Scientist: How does a nanobody grip a site where aromatic and aliphatic side chains lie among acidic ones? It has to cover greasy surface without stranding a charge away from water. The target is a bacterial Activator of Hsp90 ATPase homologue 1/2-like C-terminal domain-containing protein.

The target sequence is MTASSPGTVRLHRVLRAPAERIYRAFLDGDAMAKWLPPHGFTGKVHEMDARVGGVYRMSFTNFGTGSSHAFGGTFLELIPNEKLRYNDRFDDPNLPGVMETTVTLKPVMTGTEVHIEQSGIPAAIPVEFCYLGWQESLQLLAQLVEPNIPDNV

The starting nanobody is EVQLVESGGGLVKPGGSLRLSCAASGFTDSNVQMAWFRQAPGKEREFVSAIDWGGNTHYADSVKGRFTISRDNAKNSLYLQMNSLRAEDTAVYYCAAAKMLGNKPAKQYWGQGTLVTVSS

Modelled complex:
């Protein structure tokens, strides 16, 4: 058997929202449960300790079948409104090992430039599928952070 | 137990066509993504093409327009139609499958490979 090196996916997108709002959406459990799960799944955050060395735990539940998949990780680097780096792994030890995600936020004239790098992707996985998964989640993130909805009418 | 078994490899002249098949067994659900990789002698394994749960396809630039991936969910089979073959397409072709949860891969599987030789 011959194995390739673990994969890395890189993407960026401009979101029409302040960097603070986007940063907060990555560290707020209720926000994460709203934008991160793929279509057809619900999300639940069981633990969110948003500090360097803090842990988080989350699960996605297939709405049609009820099957649930838990995962978690550690925050490795947090620079307010500028950068997040964290890892993750599934609770099931038979699933792939640790992956890392780095998110960099740069304010621009029209909003915030969001750069994402995900590394440690198992060699069998075409990185394009991780790219598509991020595009799906980022669409939901945009719907969360871009609207300006006043509390009064 | 999940198993992936490739077939359909062989010797073909440049410009010719070949159709690879991958029979998948042991899956407990249909939510797997499937892909073809290849490895030429002395080179690292490289991505060829992928198809996700919804039937969306992706291709390496080197095969776009010449190769077509498809999937038959009723038979749990993956196919690669290879047209306009070139000498540089000579490789062992591997079937791969992955269970994806959004941007998080959960599980991966590999077949044993089938040899494709493109030679005059």
């Amino acid at each position: 058997m011959t194995a390739s090196s673990p994969g890395t996916v890189r993407l960026h997108r401009v979101l029409r929202a302040p960097a603070e709002r986007i940063y907060r959406a990555f560290l707020d459990g209720d926000a994460m449960a709203k934008w991160l799960p793929p279509h057809g799944f619900t999300g639940k955050v069981h633990e969110m300790d948003a500090r360097v060395g803090g842990v988080y735990r989350m699960s996605f539940t297939n709405f049609g079948t009820g099957s649930s998949h838990a995962f978690g990780g550690t925050f490795l680097e947090l620079i307010p409104n500028e950068k997040l780096r964290y890892n993750d792994r599934f609770d099931d030890p038979n699933l792939p090992g640790v992956m890392e995600t780095t998110v960099t936020l740069k304010p621009v004239m029209t909003g915030t430039e969001v750069h994402i790098e995900q590394s440690g992707i198992p060699a069998a996985i075409p990185v394009e599928f991780c790219y598509l998964g991020w595009q799906e989640s980022l669409q939901l993130l945009a719907q969360l952070v871009e609207p300006n909805i006043p509390d009064n009418v | 137990e999940v198993q992936l078994v490739e077939s359909g490899g062989g010797l073909v002249k440049p410009g010719g066509s070949l159709r690879l098949s991958c029979a998948a067994s042991g899956f407990t659900d249909s939510n797997v993504q499937m892909a073809w990789f290849r490895q030429a002698p002395g080179k690292e394994r490289e991505f060829v093409s992928a198809i996700d749960w919804g039937g969306n396809t992706h291709y390496a630039d080197s095969v776009k327009g010449r190769f077509t991936i498809s999937r038959d969910n009723a038979k749990n089979s993956l196919y690669l139609q290879m047209n306009s073959l070139r000498a540089e397409d000579t490789a062992v072709y591997y079937c791969a499958a992955a269970k994806m949860l959004g941007n998080k891969p959960a599980k991966q599987y590999w077949g044993q490979g089938t040899l494709v030789t493109v030679s005059s």

Colleague: The structures and binding effects here are all computed, so treat them as plausible estimates and not as measurements. Numbering runs sequentially along each chain, without an antibody scheme. Each step is compared with the reference, the best design up to that point.

Scientist: Does p.Ala106Met, in CDR3, weaken the interaction with the target?

Colleague: No, the predicted interaction tightens greatly, and this becomes the reference. Alanine only grazes the target's Phe90 and Leu95, whereas methionine lies against both and reaches His69. Its long, flexible, nonpolar side chain probably fills space that a methyl group leaves empty.

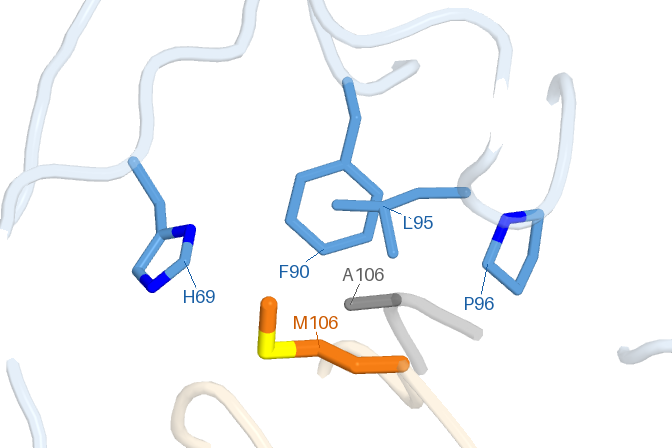
The p.Ala106Met substitution, with the old side chain gray, the new one orange, and target His69, Phe90 and Leu95 blue. These views use one predicted model apiece and draw its polar contacts as dashes; a bond that most other predictions lack is treated as absent in the text.

Scientist: Should p.Gln108Leu, also in CDR3, be avoided?

Colleague: No, it boosts predicted binding and joins the reference. Glutamine contacts target Ala124 and Ile125; leucine keeps Ile125 and meets Pro126 and Phe129 in place of Ala124. That nonpolar patch plausibly suits a hydrocarbon better than an amide.

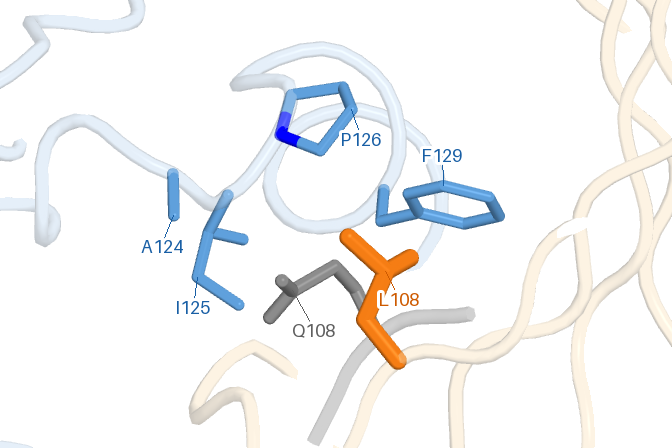
The p.Gln108Leu substitution beside target Ala124, Ile125, Pro126 and Phe129.

Scientist: Tell me whether p.Asn31Arg/p.Lys104Arg leaves binding better or worse than the reference.

Colleague: Far worse, by prediction, so neither is kept. In CDR1, residue 31 trades a glancing contact with target Phe41 for a hydrogen bond to the His39 backbone. In CDR3, Lys104 lies against target Phe71 and Phe90 and forms a salt bridge with Asp88. Arginine keeps the bridge and bonds to the Arg89 backbone, but loses Phe90. This step alone cannot divide the blame.

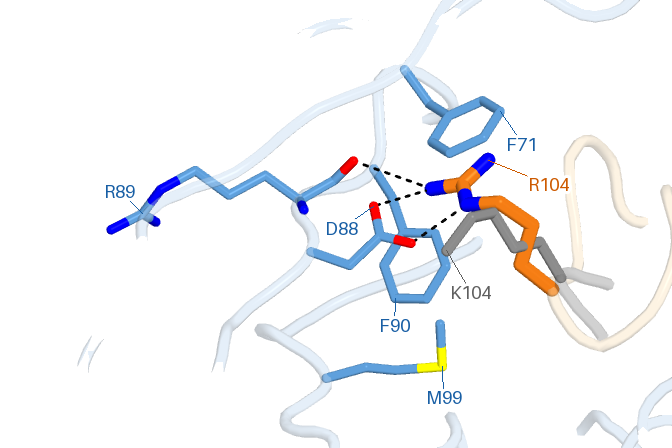
The p.Lys104Arg substitution among target Phe71, Asp88, Arg89 and Phe90.

Scientist: Does p.Met34Val/p.Lys104Tyr sacrifice binding strength?

Colleague: Yes, a great deal of predicted strength goes, and the reference stands. CDR1 residue 34 only brushes target Phe129 either way. Tyr104 contacts target Phe90, Leu95 and Met99 and bonds to the Pro96 backbone, but gives up Phe71 and the Asp88 salt bridge. Leaving that acid unpaired may be costly, though the valine could also matter.

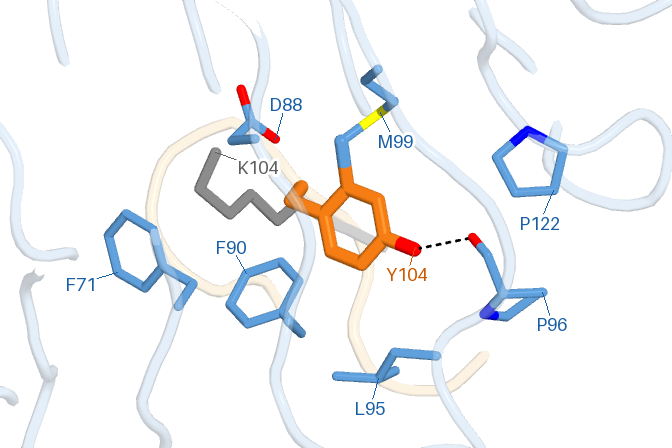
The p.Lys104Tyr substitution with target Phe71, Asp88, Phe90, Leu95, Pro96 and Met99.

Scientist: Say whether p.Gly102Pro, in CDR3, raises binding.

Colleague: It doesn't; it lowers modelled binding sharply and is dropped. Glycine skims target Pro38 and Gly133, while proline presses on Leu36 and Phe60. However, binder Leu101 loses target Phe41 and Phe90, and binder Pro105 loses Met99. The rigid ring may bend the loop away from its better fit.

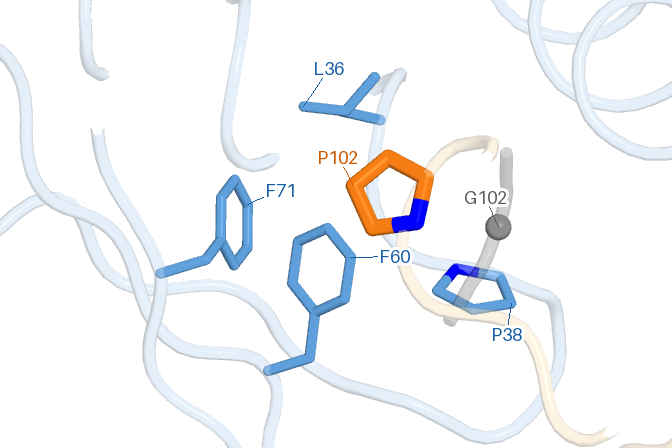
The p.Gly102Pro substitution near target Leu36, Pro38 and Phe60.

Scientist: Does p.Asn31Arg alone weaken the interaction?

Colleague: Yes, it is predicted to, so Asn31 stays. A faint contact with target Phe41 becomes a faint one with His39, and binder Asp29 gains a hydrogen bond to target Asn62, which hardly explains the decline. The loss is smaller than with p.Asn31Arg/p.Lys104Arg, suggesting that Arg104 carries its own cost in that pair.

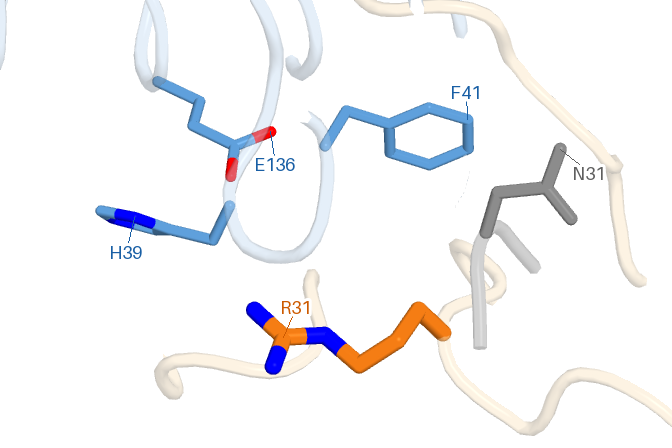
The p.Asn31Arg substitution with target His39 and Phe41.

Scientist: Should p.Met106Asp be avoided?

Colleague: Yes, computed binding drops steeply, and the reference keeps methionine. Aspartate hydrogen-bonds to target His69 but abandons Phe90 and Leu95, and binder Leu101 loses target Phe71. One polar bond probably cannot repay the lost packing and the cost of putting a charge beside nonpolar groups.

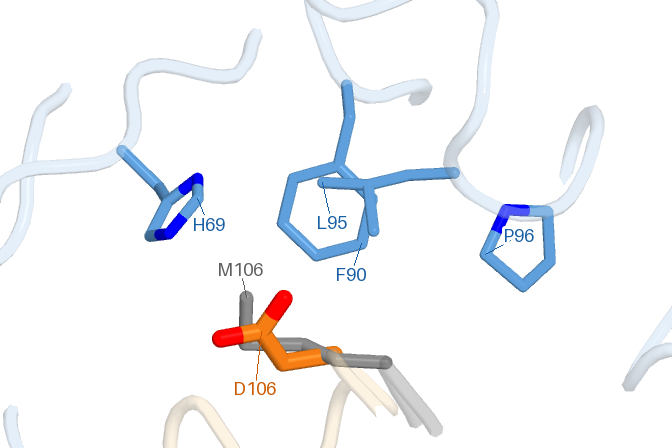
The p.Met106Asp substitution beside target His69, Phe90 and Leu95.

Scientist: Is binding better or worse with p.Leu101Val, in CDR3?

Colleague: Much worse in the prediction, so it is set aside. Leucine touches five target rings: Phe41, Phe60, His69, Phe71 and Phe90. Valine holds the first three and picks up Pro38, but misses Phe71 and Phe90. Both side chains are hydrophobic, so reach and shape seem to be what count.

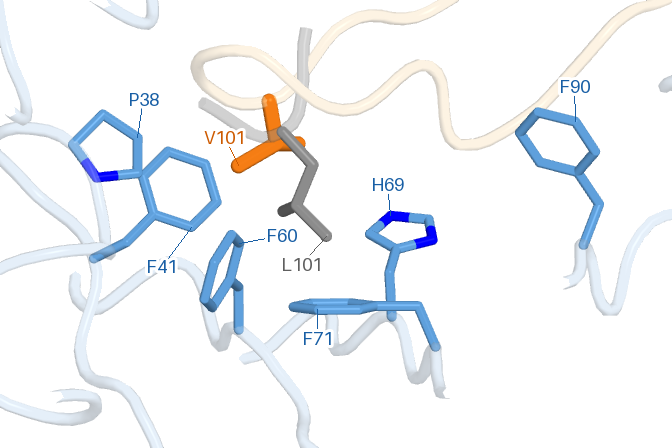
The p.Leu101Val substitution among target Pro38, Phe41, Phe60, His69, Phe71 and Phe90.

Scientist: Does p.Asp52Lys, in CDR2, sacrifice binding strength?

Colleague: Yes, the expected loss is large, and the reference is unchanged. Aspartate rests on target Leu132, close to the like charge of Glu136. Lysine keeps Leu132, bonds to its backbone and forms a salt bridge with Glu136, all of which looks attractive. Yet binder Met106 loses target His69 and Leu95, and binder His58 shifts from target Tyr131 to Leu132. Accommodating the long side chain may disturb packing elsewhere.

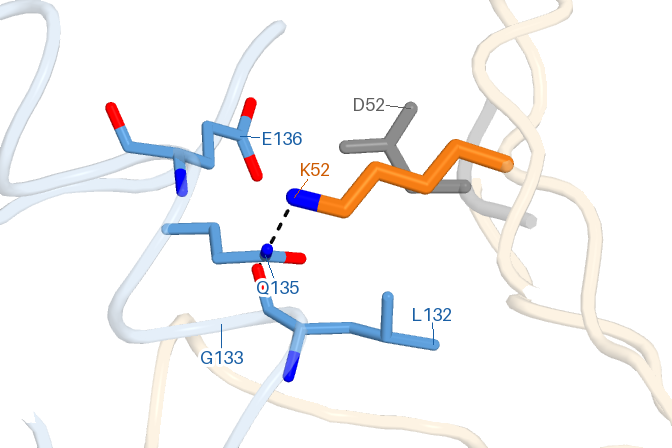
The p.Asp52Lys substitution near target Leu132 and Glu136.

Scientist: Say whether p.Met106Ser raises binding.

Colleague: It doesn't; predicted binding falls a long way, and methionine remains. Serine barely reaches target Leu95 and loses His69 and Phe90, while binder Leu101 again loses Phe71. Alanine, aspartate and serine all trail methionine, which points to a need for nonpolar bulk here.

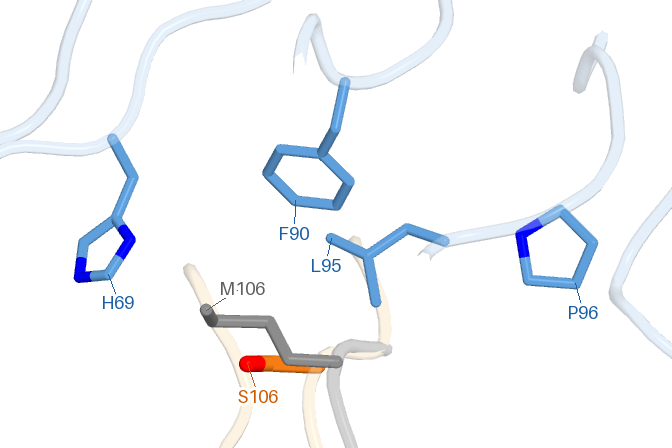
The p.Met106Ser substitution with target His69, Phe90 and Leu95.

Scientist: Does p.Asn103Gln/p.Lys104Arg, both in CDR3, weaken the interaction?

Colleague: Yes, the modelled interaction weakens greatly, and the pair is discarded. Gln103 retains asparagine's backbone hydrogen bond to target Gln118 and its contact with Trp134, adding Cys130 and Gly133. Arg104 still pairs with target Asp88, but binder residues 101, 104 and 106 all lose Phe90. Arginine's broad, flat tip may fit poorly there, although the substitutions are not separated.

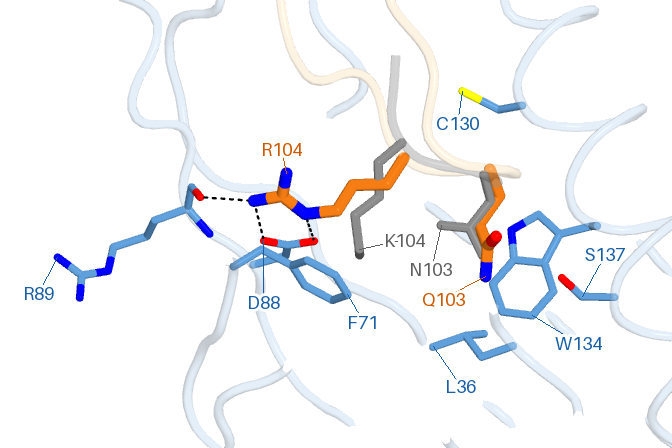
The p.Asn103Gln/p.Lys104Arg substitutions with target Phe71, Asp88, Arg89, Cys130 and Trp134.

Scientist: Should p.Ser30Asp, in CDR1, be avoided?

Colleague: Not necessarily; it is predicted to be about neutral, and the reference stays as it is. Neither side chain makes a lasting contact with the target, so the added charge probably sits in water.

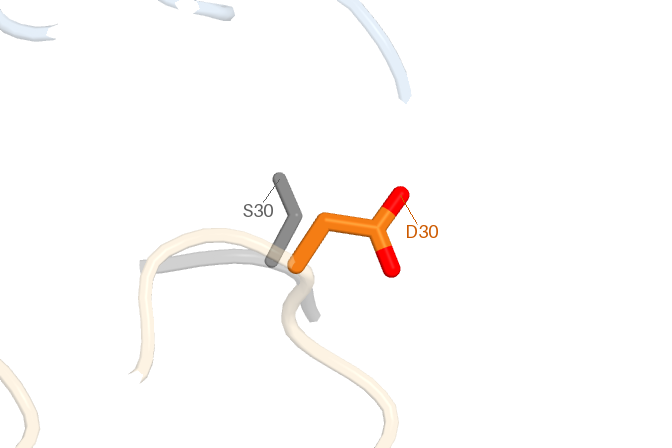
The p.Ser30Asp substitution, with no target residue near enough to draw.

Scientist: Tell me whether p.Asp52Ser/p.Asn103Gln binds better or worse than the reference.

Colleague: Better, as computed, and both substitutions enter the reference. Ser52 keeps the contact with target Leu132 while removing a negative charge near Glu136. Gln103 preserves the backbone bond to target Gln118 and the contact with Trp134, and adds Gly133. Relieved repulsion, extra packing or both could be responsible, since neither substitution appears alone.

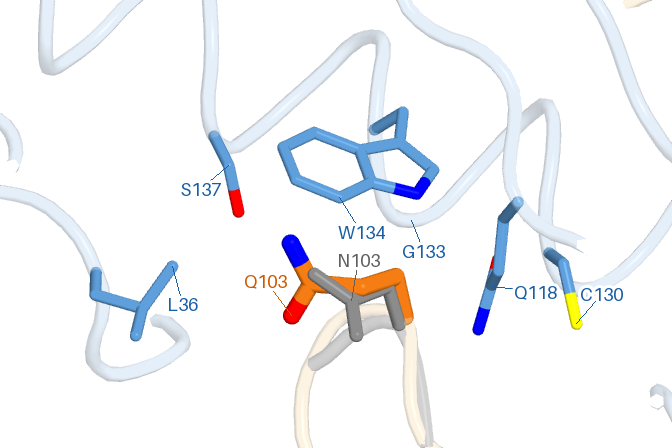
The p.Asn103Gln substitution beside target Gln118, Gly133 and Trp134.

Scientist: Does p.Gly102Asp sacrifice binding strength?

Colleague: Yes, predicted strength declines, so glycine stays. Aspartate leans on target Pro38, which glycine only skims, and binder Gln103 gains packing against target Gln118. Those gains don't explain the loss. Since proline also fares worse, the loop may need glycine's small size or backbone freedom.

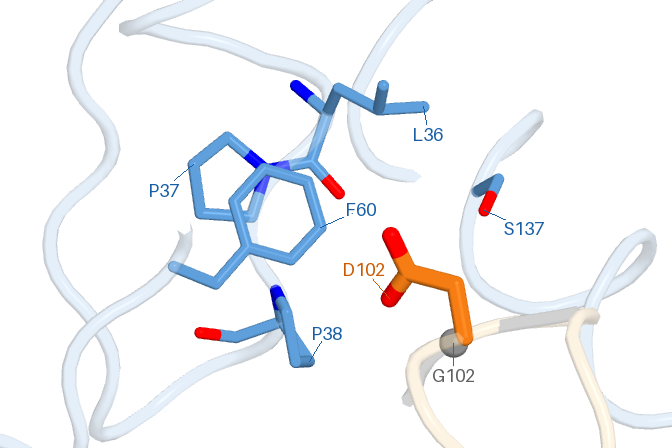
The p.Gly102Asp substitution near target Leu36, Pro37 and Pro38.

Scientist: Say whether p.Ala50Trp, in CDR2, raises binding.

Colleague: It doesn't; it lowers expected binding greatly and is not kept. Alanine scarcely meets target Leu132. Tryptophan contacts Pro126, Glu128 and Phe129 and hydrogen-bonds to Glu128, but the nanobody shifts on the target. Despite new contacts elsewhere, binder Asn31, Gln33 and Phe37 lose target Phe41, Leu132 and Phe129, respectively. The indole is probably too large for the original arrangement.

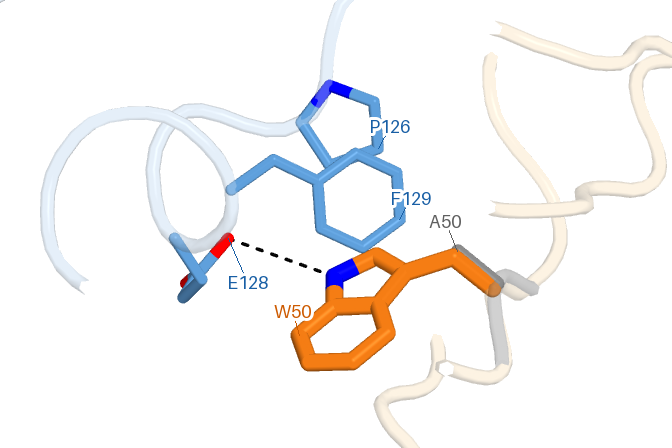
The p.Ala50Trp substitution, with the old binder laid onto the new pose, beside target Pro126, Glu128 and Phe129.

Scientist: Which design comes out best overall?

Colleague: The one carrying p.Asp52Ser/p.Asn103Gln/p.Ala106Met/p.Gln108Leu. It is predicted to bind far better than the start, with a confidently modelled interface.

Its sequence is EVQLVESGGGLVKPGGSLRLSCAASGFTDSNVQMAWFRQAPGKEREFVSAISWGGNTHYADSVKGRFTISRDNAKNSLYLQMNSLRAEDTAVYYCAAAKMLGQKPMKLYWGQGTLVTVSS

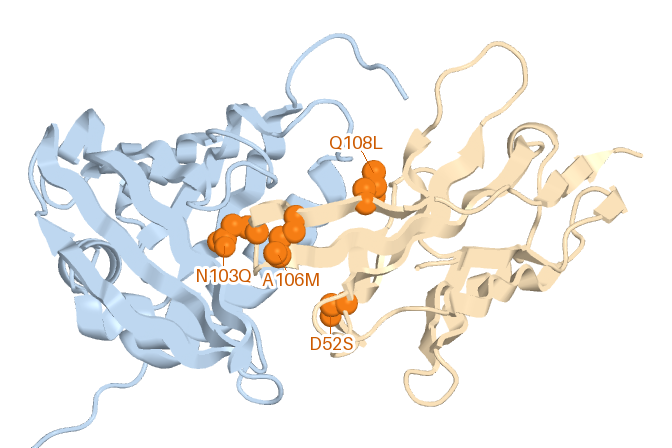
The whole final complex, with the target pale blue, the binder pale orange and side chains that differ from the start as orange spheres.

Scientist: So what does this target want from a binder?

Colleague: The predictions favor a CDR3 with nonpolar side chains long enough to reach their partners: Leu101 in the target's aromatic cluster, Met106 against His69, Phe90 and Leu95, and Leu108 on Ile125, Pro126 and Phe129. Binder Lys104 appears to suit both target Asp88 and the neighboring rings, though its replacements come only in pairs. A small, neutral Ser52 is favored together with Gln103. Around these, binder Phe37 and Met100 help cover target Phe129, and binder Asn56 hydrogen-bonds to Glu136 and Gln139.

On the binder, the predictions argue against shortening residue 101, replacing Gly102, putting small or polar groups at 106, or introducing Arg31, Trp50 or Lys52. They also disfavor a new hydrogen bond or salt bridge that comes at the expense of the nonpolar packing around CDR3.